# Questions at a Helix-and-Strand Site: Editing a Minibinder

What stands out on this target surface? Among the residues a binder can reach here, only one is aromatic: a tyrosine on a strand. Around it lie a few greasy side chains, several amides, and a scatter of charges of both signs. The target is an HTH arsR-type domain-containing protein from Chloroflexota, and families of this type are best known as DNA-binding transcriptional regulators.

Target sequence: MDEKLKVLAQRQAELCKVFSNEQRILITWAIDECNCTVSKIAEAIGSSLQNTSQHLNLMRDKGVLASRREGREIYYRIIEDEAVQNCQVVKSHPSLFTQKENYHD

The tyrosine is Y76. Near it in the site are V38, L56 and I74, while Q50, Q54, N57, R60 and D61 offer polar partners on helices, and R69, R72 and E73 add charge.

What is the binder? It is a 77-residue minibinder that meets the target mainly through its first and third helices.

Starting binder sequence: QSELYERLYAETNRVFQRLENGADAEEVRRLLEEVYRAAFAEASPEQAESVRGHLETDLEVFDALLERRERAAAASQ

The predicted pose of the binder on its target:
């Protein structure tokens, strides 16, 4: 079997596991709409800060999102990895916010 | 090592619950530092950056929870 094909299949399996959770899907959709901190993500998905942070840490560990520190705040974004960007959850999603225009300046 | 991360999640959850239950913020901060000291000691060199990311996120959560608690206290005055 092609070594490259095995690597791709393993990555897809990992991504499927990440997205097999409703909260992590909601996090993905929230982050795609804004450059968000943990507090804004928690508010957007209706979850506690602690539950949200555990999901964020898991998603970062699995290479789905990255974080960037600016001062005392951590901002999250979906990683620009081809496998992640091609997931249906990332490519096509309903809006968590009405109309998206000035939803979260 | 999934065991490292599972333990880290369980321990940090307990620490944050103490803060939400009104425990002294300095005591909770020391507990959080102790949890991460153990995690860094257990982490392989390859895991160290990941554990550092967890720490940064959890420090932000700590600050946010404390701020919410301070705001609630001020609002009740």
């Amino acid at each position: 079997m092609d070594e490259k094909l095995k690597v791709l299949a393993q990555r897809q399996a990992e991504l499927c596991k990440v997205f097999s959770n409703e909260q992590r899907i909601l996090i993905t959709w929230a982050i795609d709409e804004c450059n968000c901190t943990v507090s804004k993500i928690a508010e957007a998905i209706g979850s506690s800060l602690q539950n949200t942070s555990q999901h964020l840490n898991l998603m970062r560990d699995k290479g789905v999102l990255a974080s960037r520190r600016e001062g005392r705040e951590i901002y999250y974004r979906i990683i620009e990895d081809e496998a992640v960007q091609n997931c249906q959850v990332v490519k096509s999603h309903p809006s968590l916010f009405t109309q998206k225009e000035n939803y979260h300046d | 090592q999934s065991e490292l991360y599972e333990r880290l999640y369980a321990e940090t959850n307990r620490v944050f619950q103490r803060l939400e239950n009104g425990a002294d913020a300095e005591e909770v901060r020391r507990l959080l530092e102790e949890v991460y000291r153990a995690a860094f000691a257990e982490a392989s060199p390859e895991q160290a950056e990941s554990v550092r990311g967890h720490l940064e996120t959890d420090l932000e959560v700590f600050d946010a929870l404390l701020e919410r608690r301070e705001r609630a206290a001020a609002a009740s005055q």

How far can the answers be trusted? Every structure and every outcome here is computed by a predictive model, and nobody has tested them at the bench.

## N13Y + E60Q + A64P

Would N13Y + E60Q + A64P likely compromise the hold of the binder on the target? Yes, and by a large margin in the prediction, so the starting design remains the current lead. In that lead, N13 on helix 1 only grazes the target's Q50 and Q54. On helix 3, E60 lies against V38, E73 and I74 and hydrogen-bonds to the backbone of I74, while A64 rests on L49. The variant has no reliable modelled pose, so its new contacts are unknown. Proline tends to disrupt helices, which may contribute, but the three substitutions cannot be separated.

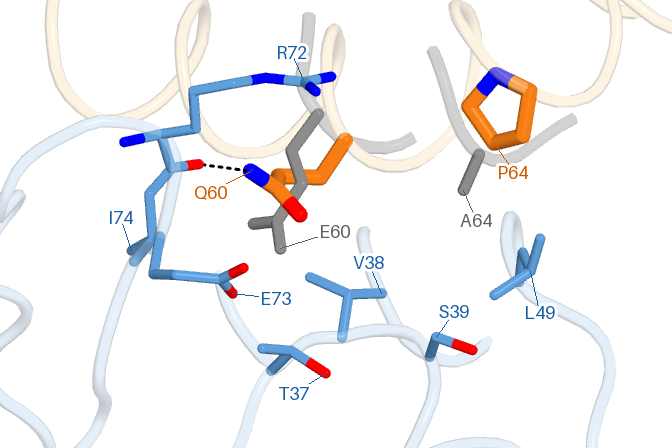
Close-up of E60Q and A64P, old side chains gray and new ones orange, with target residues including V38, L49, E73 and I74 in blue. Each close-up shows one of several predicted models, with close polar atoms joined by dashes; the discussion ignores those that don't recur across predictions.

## E60F

Is the E60F variant worse at binding than the current lead? Yes, it is predicted to be worse, and the lead keeps E60. This substitution stands alone, so the loss belongs to it. The glutamate's side chain hydrogen-bonds to the backbone of the target's I74 and touches V38 and E73. Phenylalanine cannot make that hydrogen bond, a plausible reason for the drop, although the model gives no dependable view of where the ring goes.

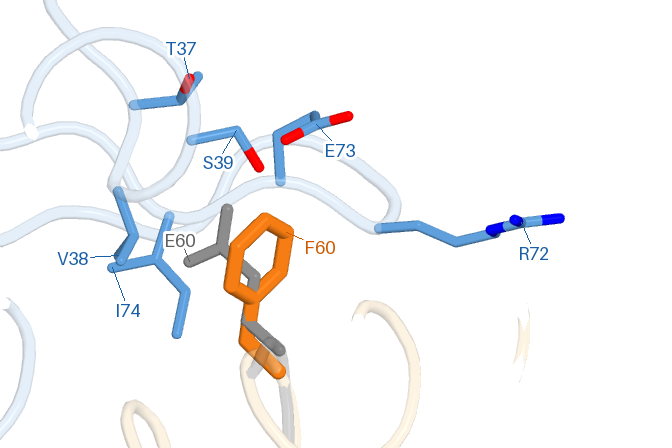
Close-up of E60F, with target residues including V38, E73 and I74.

## Y9N

Which direction does binding move with Y9N? Upward, according to the prediction, and N9 is carried forward in the new current lead. Position 9 is on helix 1, beside the target's Q54. Before and after the substitution, the binder's backbone hydrogen-bonds to Q54 and the side chain rests against it. The listed contacts are the same, so they do not explain the gain.

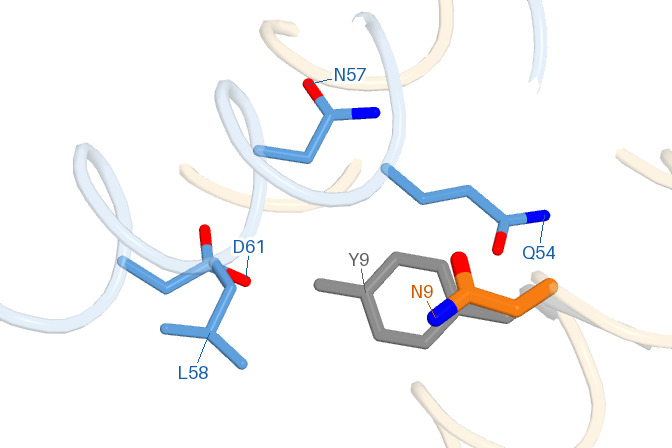
Close-up of Y9N, with target residues Q54, N57, L58 and D61.

## E56Y

How would E56Y change the interaction with the target? It likely wouldn't change it: the variant is predicted to be comparable, and the lead keeps E56. This helix 3 glutamate forms a salt bridge with the target's R69. Tyrosine gives that up but lies against both R69 and I74. The broad aromatic contact perhaps makes up for the lost charge pairing.

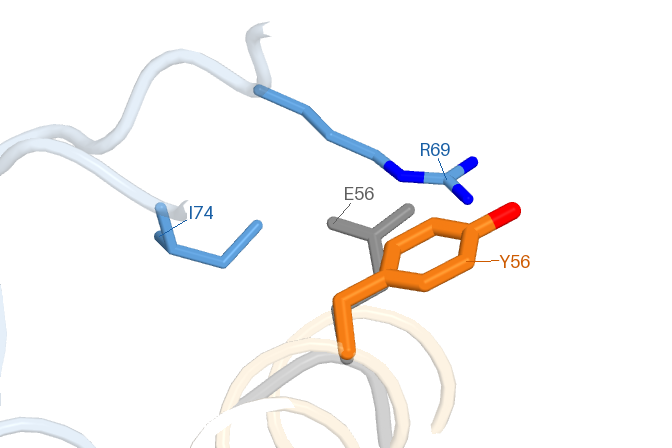
Close-up of E56Y, with target residues R69 and I74.

## S50A + E60R

Would S50A + E60R likely compromise the hold of the binder on the target? Yes, severely, by the model's estimate, so neither substitution is kept. Both positions are on helix 3. In the lead, S50 hydrogen-bonds to the target's D61, and E60 touches V38 and hydrogen-bonds to the backbone of I74. Alanine's side chain cannot hydrogen-bond, which may hurt at position 50. The variant's pose is too uncertain to show what R60 does, and the pair leaves the blame undivided.

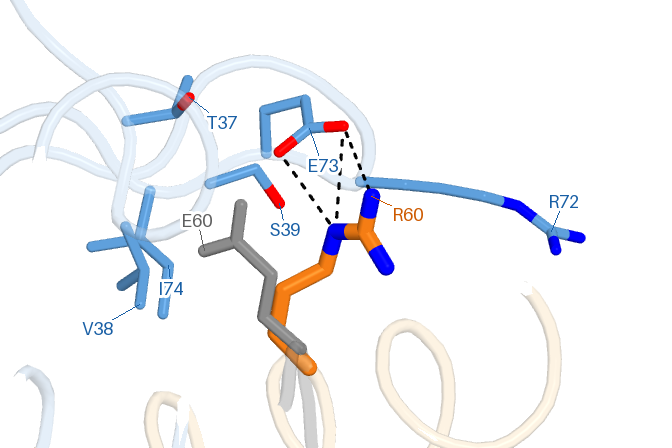
Close-up of E60R, with target residues including V38, R72, E73 and I74.

## N9H

Is the N9H variant worse at binding than the current lead? Yes, the prediction puts it behind, and N9 stays. The histidine still rests against the target's Q54, but the hydrogen bond from the binder's backbone to Q54 is gone. Histidine is bulkier than asparagine, and that extra size may disturb the close approach of the backbone.

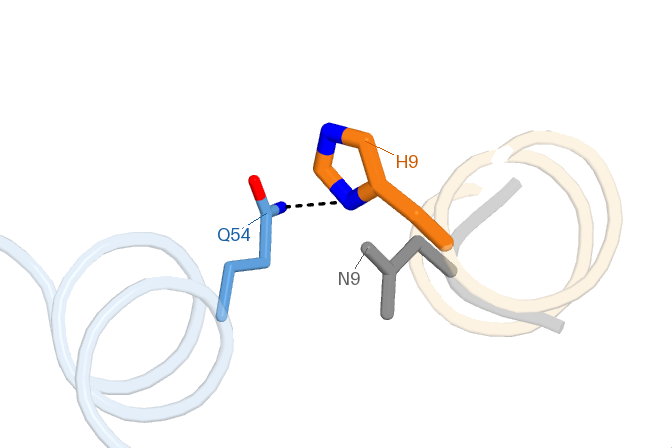
Close-up of N9H, with target residue Q54.

## T57K

Which direction does binding move with T57K? Sharply downward in the prediction, so the lead retains T57. This threonine sits at a busy point on helix 3, touching the target's S53 and hydrogen-bonding to N57, R60 and Y76. No trustworthy pose emerges for the lysine. Its positive charge would arrive close to the target's own positive R60, a likely source of trouble.

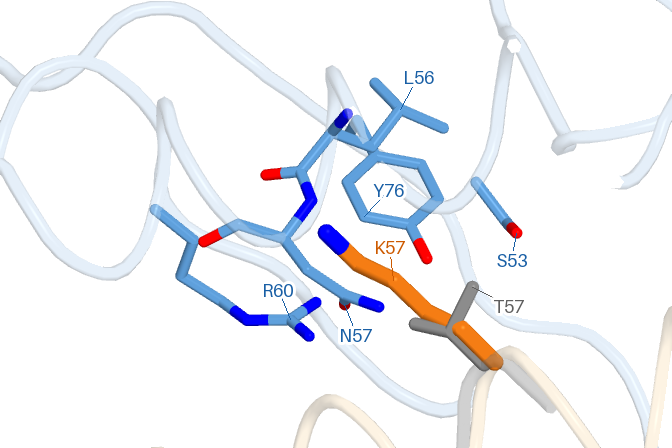
Close-up of T57K, the variant laid onto the earlier design's pose, with target residues S53, L56, N57, R60 and Y76.

## Y5W + E20K + S50T

How would Y5W + E20K + S50T change the interaction with the target? It would weaken it greatly, the model predicts, and all three original residues stay. On helix 1, Y5 has only a marginal contact with the target's D61, while E20 hydrogen-bonds to Q50. On helix 3, S50 hydrogen-bonds to D61. Threonine can still hydrogen-bond, so a missing polar group is no explanation at position 50. With no firm pose and three substitutions together, the cause stays open.

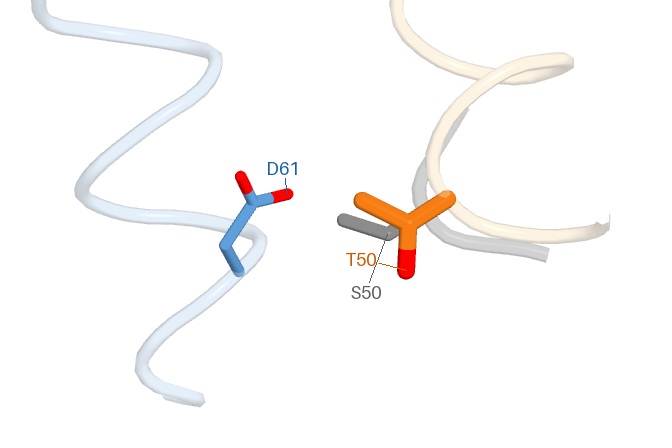
Close-up of S50T, with target residue D61.

## N9Q + F16Y + E20L

Would N9Q + F16Y + E20L likely compromise the hold of the binder on the target? Yes, the predicted loss is large, and the lead is unchanged. All three positions are on helix 1. Q9 loses the backbone hydrogen bond to the target's Q54 and keeps only a faint contact there. Y16 rests on Q50 just as F16 does. L20 drops the hydrogen bond E20 makes to Q50, as expected of a side chain with no polar group. The individual shares of the loss are unknown.

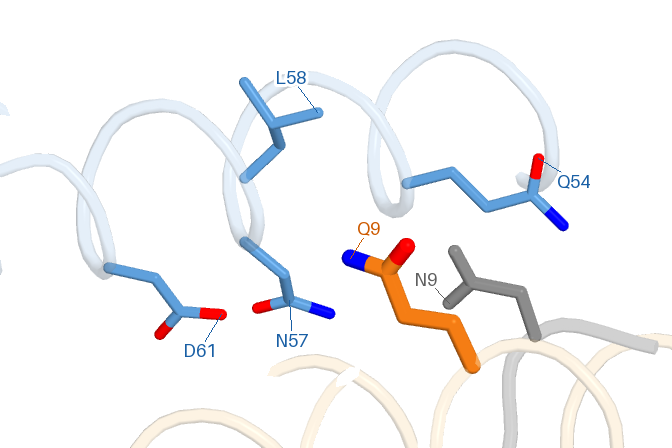
Close-up of N9Q, with target residues Q54, N57, L58 and D61.

## H54L + E60L + V61P

Is the H54L + E60L + V61P variant worse at binding than the current lead? Yes, it is predicted to be much worse, and none of it is kept. On helix 3, H54 touches the target's N57 and hydrogen-bonds to D61, E60 touches V38 and hydrogen-bonds to the backbone of I74, and V61 nestles against V38 and L49. The model cannot place the variant with confidence. Proline's poor fit within a helix is one possible cause, but no single substitution can be blamed.

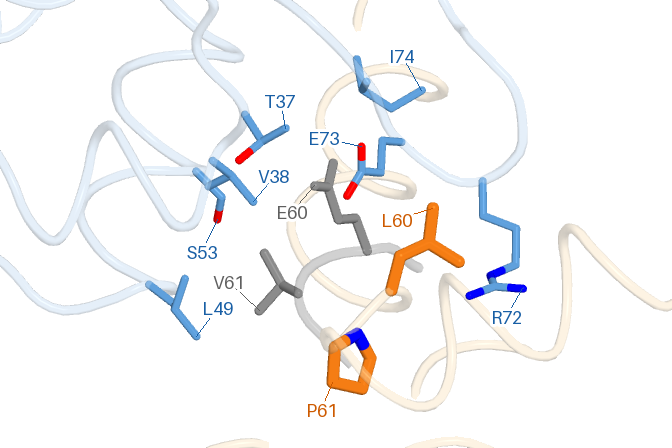
Close-up of E60L and V61P, the variant laid onto the earlier design's pose, with target residues including V38, L49, E73 and I74.

## S50V

Which direction does binding move with S50V? Far downward in the prediction, so S50 remains in the lead. This time the substitution is alone. Serine's hydrogen bond to the target's D61 gives way to a slight brush from valine, whose side chain is nonpolar and a poor partner for a charged residue. N9, over on helix 1, also loses its contacts with Q54, so the modelled damage reaches beyond position 50.

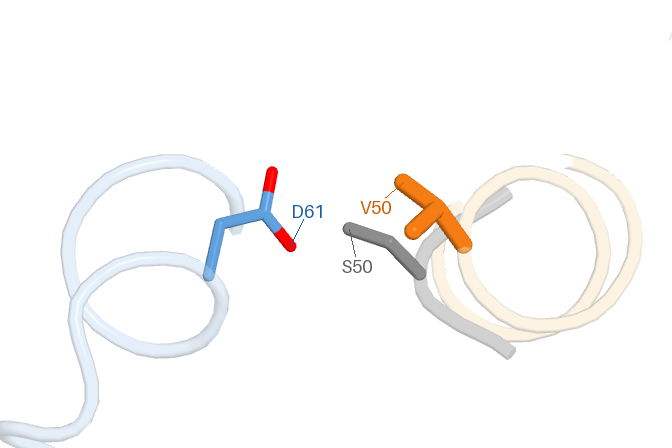
Close-up of S50V, with target residue D61.

## Q1M + E56L + L65I

How would Q1M + E56L + L65I change the interaction with the target? It would weaken it, by the model's reckoning, and the lead stays as it is. Q1, in the leading loop, has no steady contact, whereas M1 lies against the target's L58. On helix 3, L56 loses the salt bridge to R69 and makes only light contact with R69 and I74. I65 likewise loosens the contact L65 has with L49 and Q50. Leucine's lack of charge may matter beside R69, but the substitutions are not tested separately.

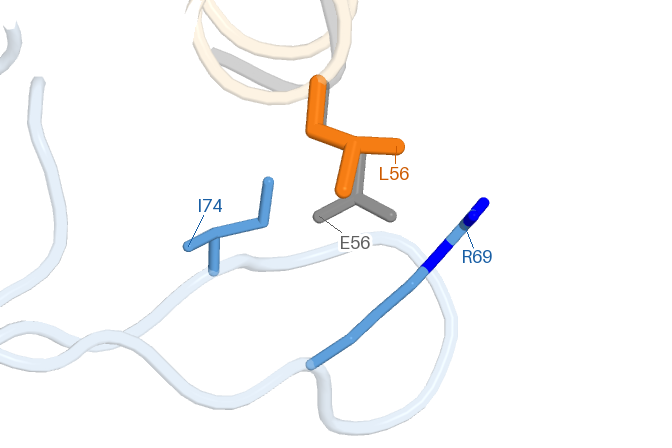
Close-up of E56L, with target residues R69 and I74.

## S50G + E56F

Would S50G + E56F likely compromise the hold of the binder on the target? Yes, heavily, in the prediction, so both stay out of the lead. G50 has no side chain to keep the hydrogen bond to the target's D61, a likely weakness, and contact there nearly vanishes. F56 trades the salt bridge with R69 for contact with R69 and I74. T57 gains contact with N57, and E60 gains a hydrogen bond to the backbone of V38, yet these do not rescue the predicted result.

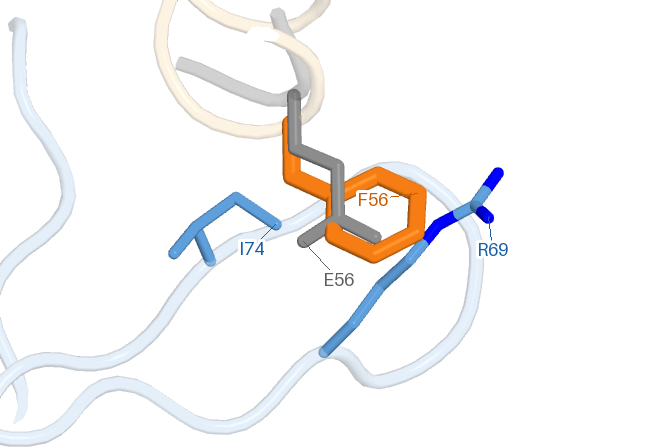
Close-up of E56F, with target residues R69 and I74.

## E60R + A64I

Is the E60R + A64I variant worse at binding than the current lead? No, it is predicted to be better, and both substitutions are carried forward. R60 gives up glutamate's hydrogen bond to the backbone of I74 and forms a salt bridge with the target's E73. Opposite charges now face each other there, which may help. I64 stays against L49, as A64 does, with a larger nonpolar side chain. The two arrive together, so the credit is shared.

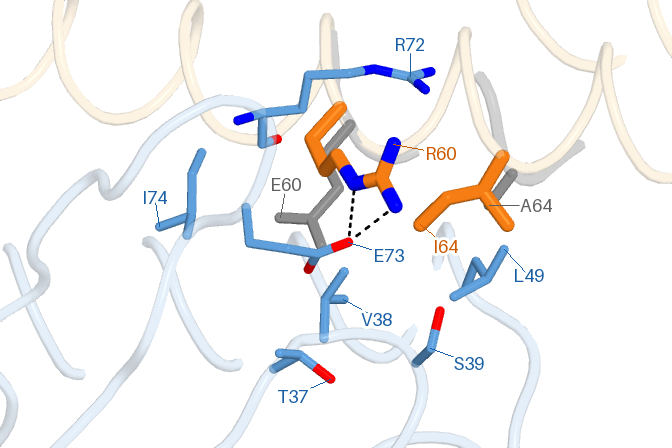
Close-up of E60R and A64I, with target residues including V38, L49, E73 and I74.

## S50N

Which direction does binding move with S50N? Upward, the model predicts, and N50 joins the current lead. Asparagine rests against the target's D61, though the hydrogen bond listed for serine is no longer seen. Its larger polar side chain may suit the space beside this charged residue, but the contacts alone do not fully explain the gain.

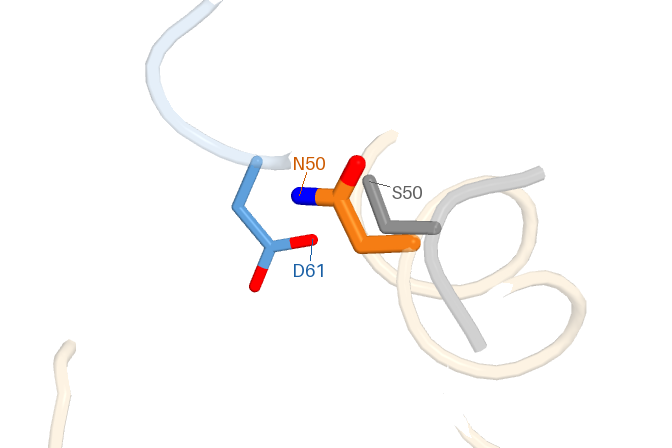
Close-up of S50N, with target residue D61.

## R37A + T57L + D58H

How would R37A + T57L + D58H change the interaction with the target? It would strengthen it, in the prediction, and all three enter the lead. Position 37, on helix 2, has no steady contact before or after. On helix 3, L57 gives up threonine's hydrogen bonds to N57, R60 and Y76 but reaches V38, S53, L56, I74 and Y76. H58 hydrogen-bonds to S53, which D58 only skims. Leucine's nonpolar surface suits its greasy neighbors, though the gain cannot be assigned to any one substitution.

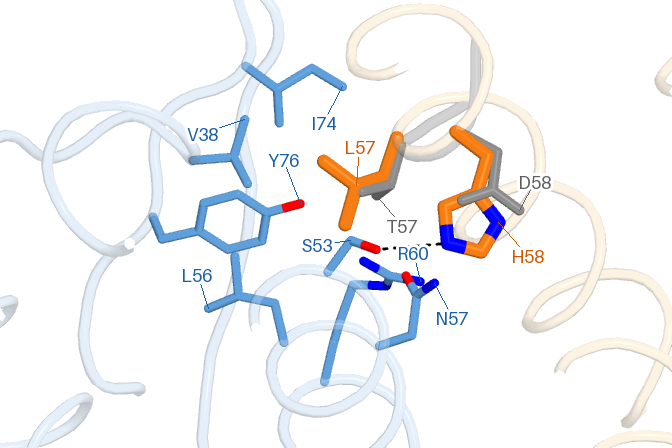
Close-up of T57L and D58H, with target residues including V38, S53, L56, I74 and Y76.

## The design that results

Which design is the overall best? It is this last lead, carrying Y9N, R37A, S50N, T57L, D58H, E60R and A64I. It is predicted to bind far better than the starting design, with a confidently modelled interface.

Best binder sequence: QSELYERLNAETNRVFQRLENGADAEEVRRLLEEVYAAAFAEASPEQAENVRGHLELHLRVFDILLERRERAAAASQ

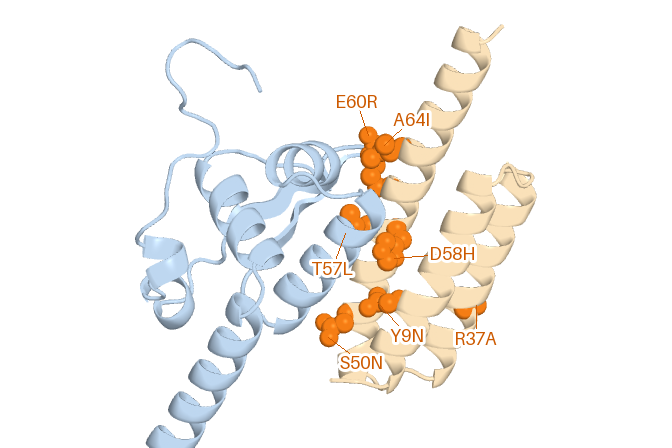
The whole final complex, target pale blue and binder pale orange, with the side chains that differ from the start shown as orange spheres.

## What does this target want from a binder?

Where should the contacts fall? The predictions favor helix 3 as the main face, supported by helix 1. At position 57, a nonpolar side chain such as leucine fits the patch of V38, L56, I74 and Y76, while lysine is strongly disfavored. Positions 61, 64 and 65 also favor nonpolar residues, against V38 and L49. Proline at 61 or 64 appears only in variants with large predicted losses, always with other substitutions.

What suits the charged and polar spots? Beside D61, asparagine at position 50 is favored over serine, and valine is clearly disfavored; alanine, threonine and glycine also fare badly, but only in combinations. Near E73, arginine at position 60 looks good alongside isoleucine at 64, yet it fails alongside alanine at 50, so its value may depend on its surroundings. Phenylalanine at 60 is disfavored on its own. At 56, glutamate pairs with R69, and tyrosine is a comparable alternative.

What about helix 1? Asparagine at position 9 is favored over tyrosine and histidine next to Q54. F16 and E20 both meet Q50, and keeping them is the cautious choice, since their replacements are tried only in groups. Overall, the predictions favor matching greasy with greasy and charge with opposite charge, and avoiding side chains that leave D61 without a polar neighbor.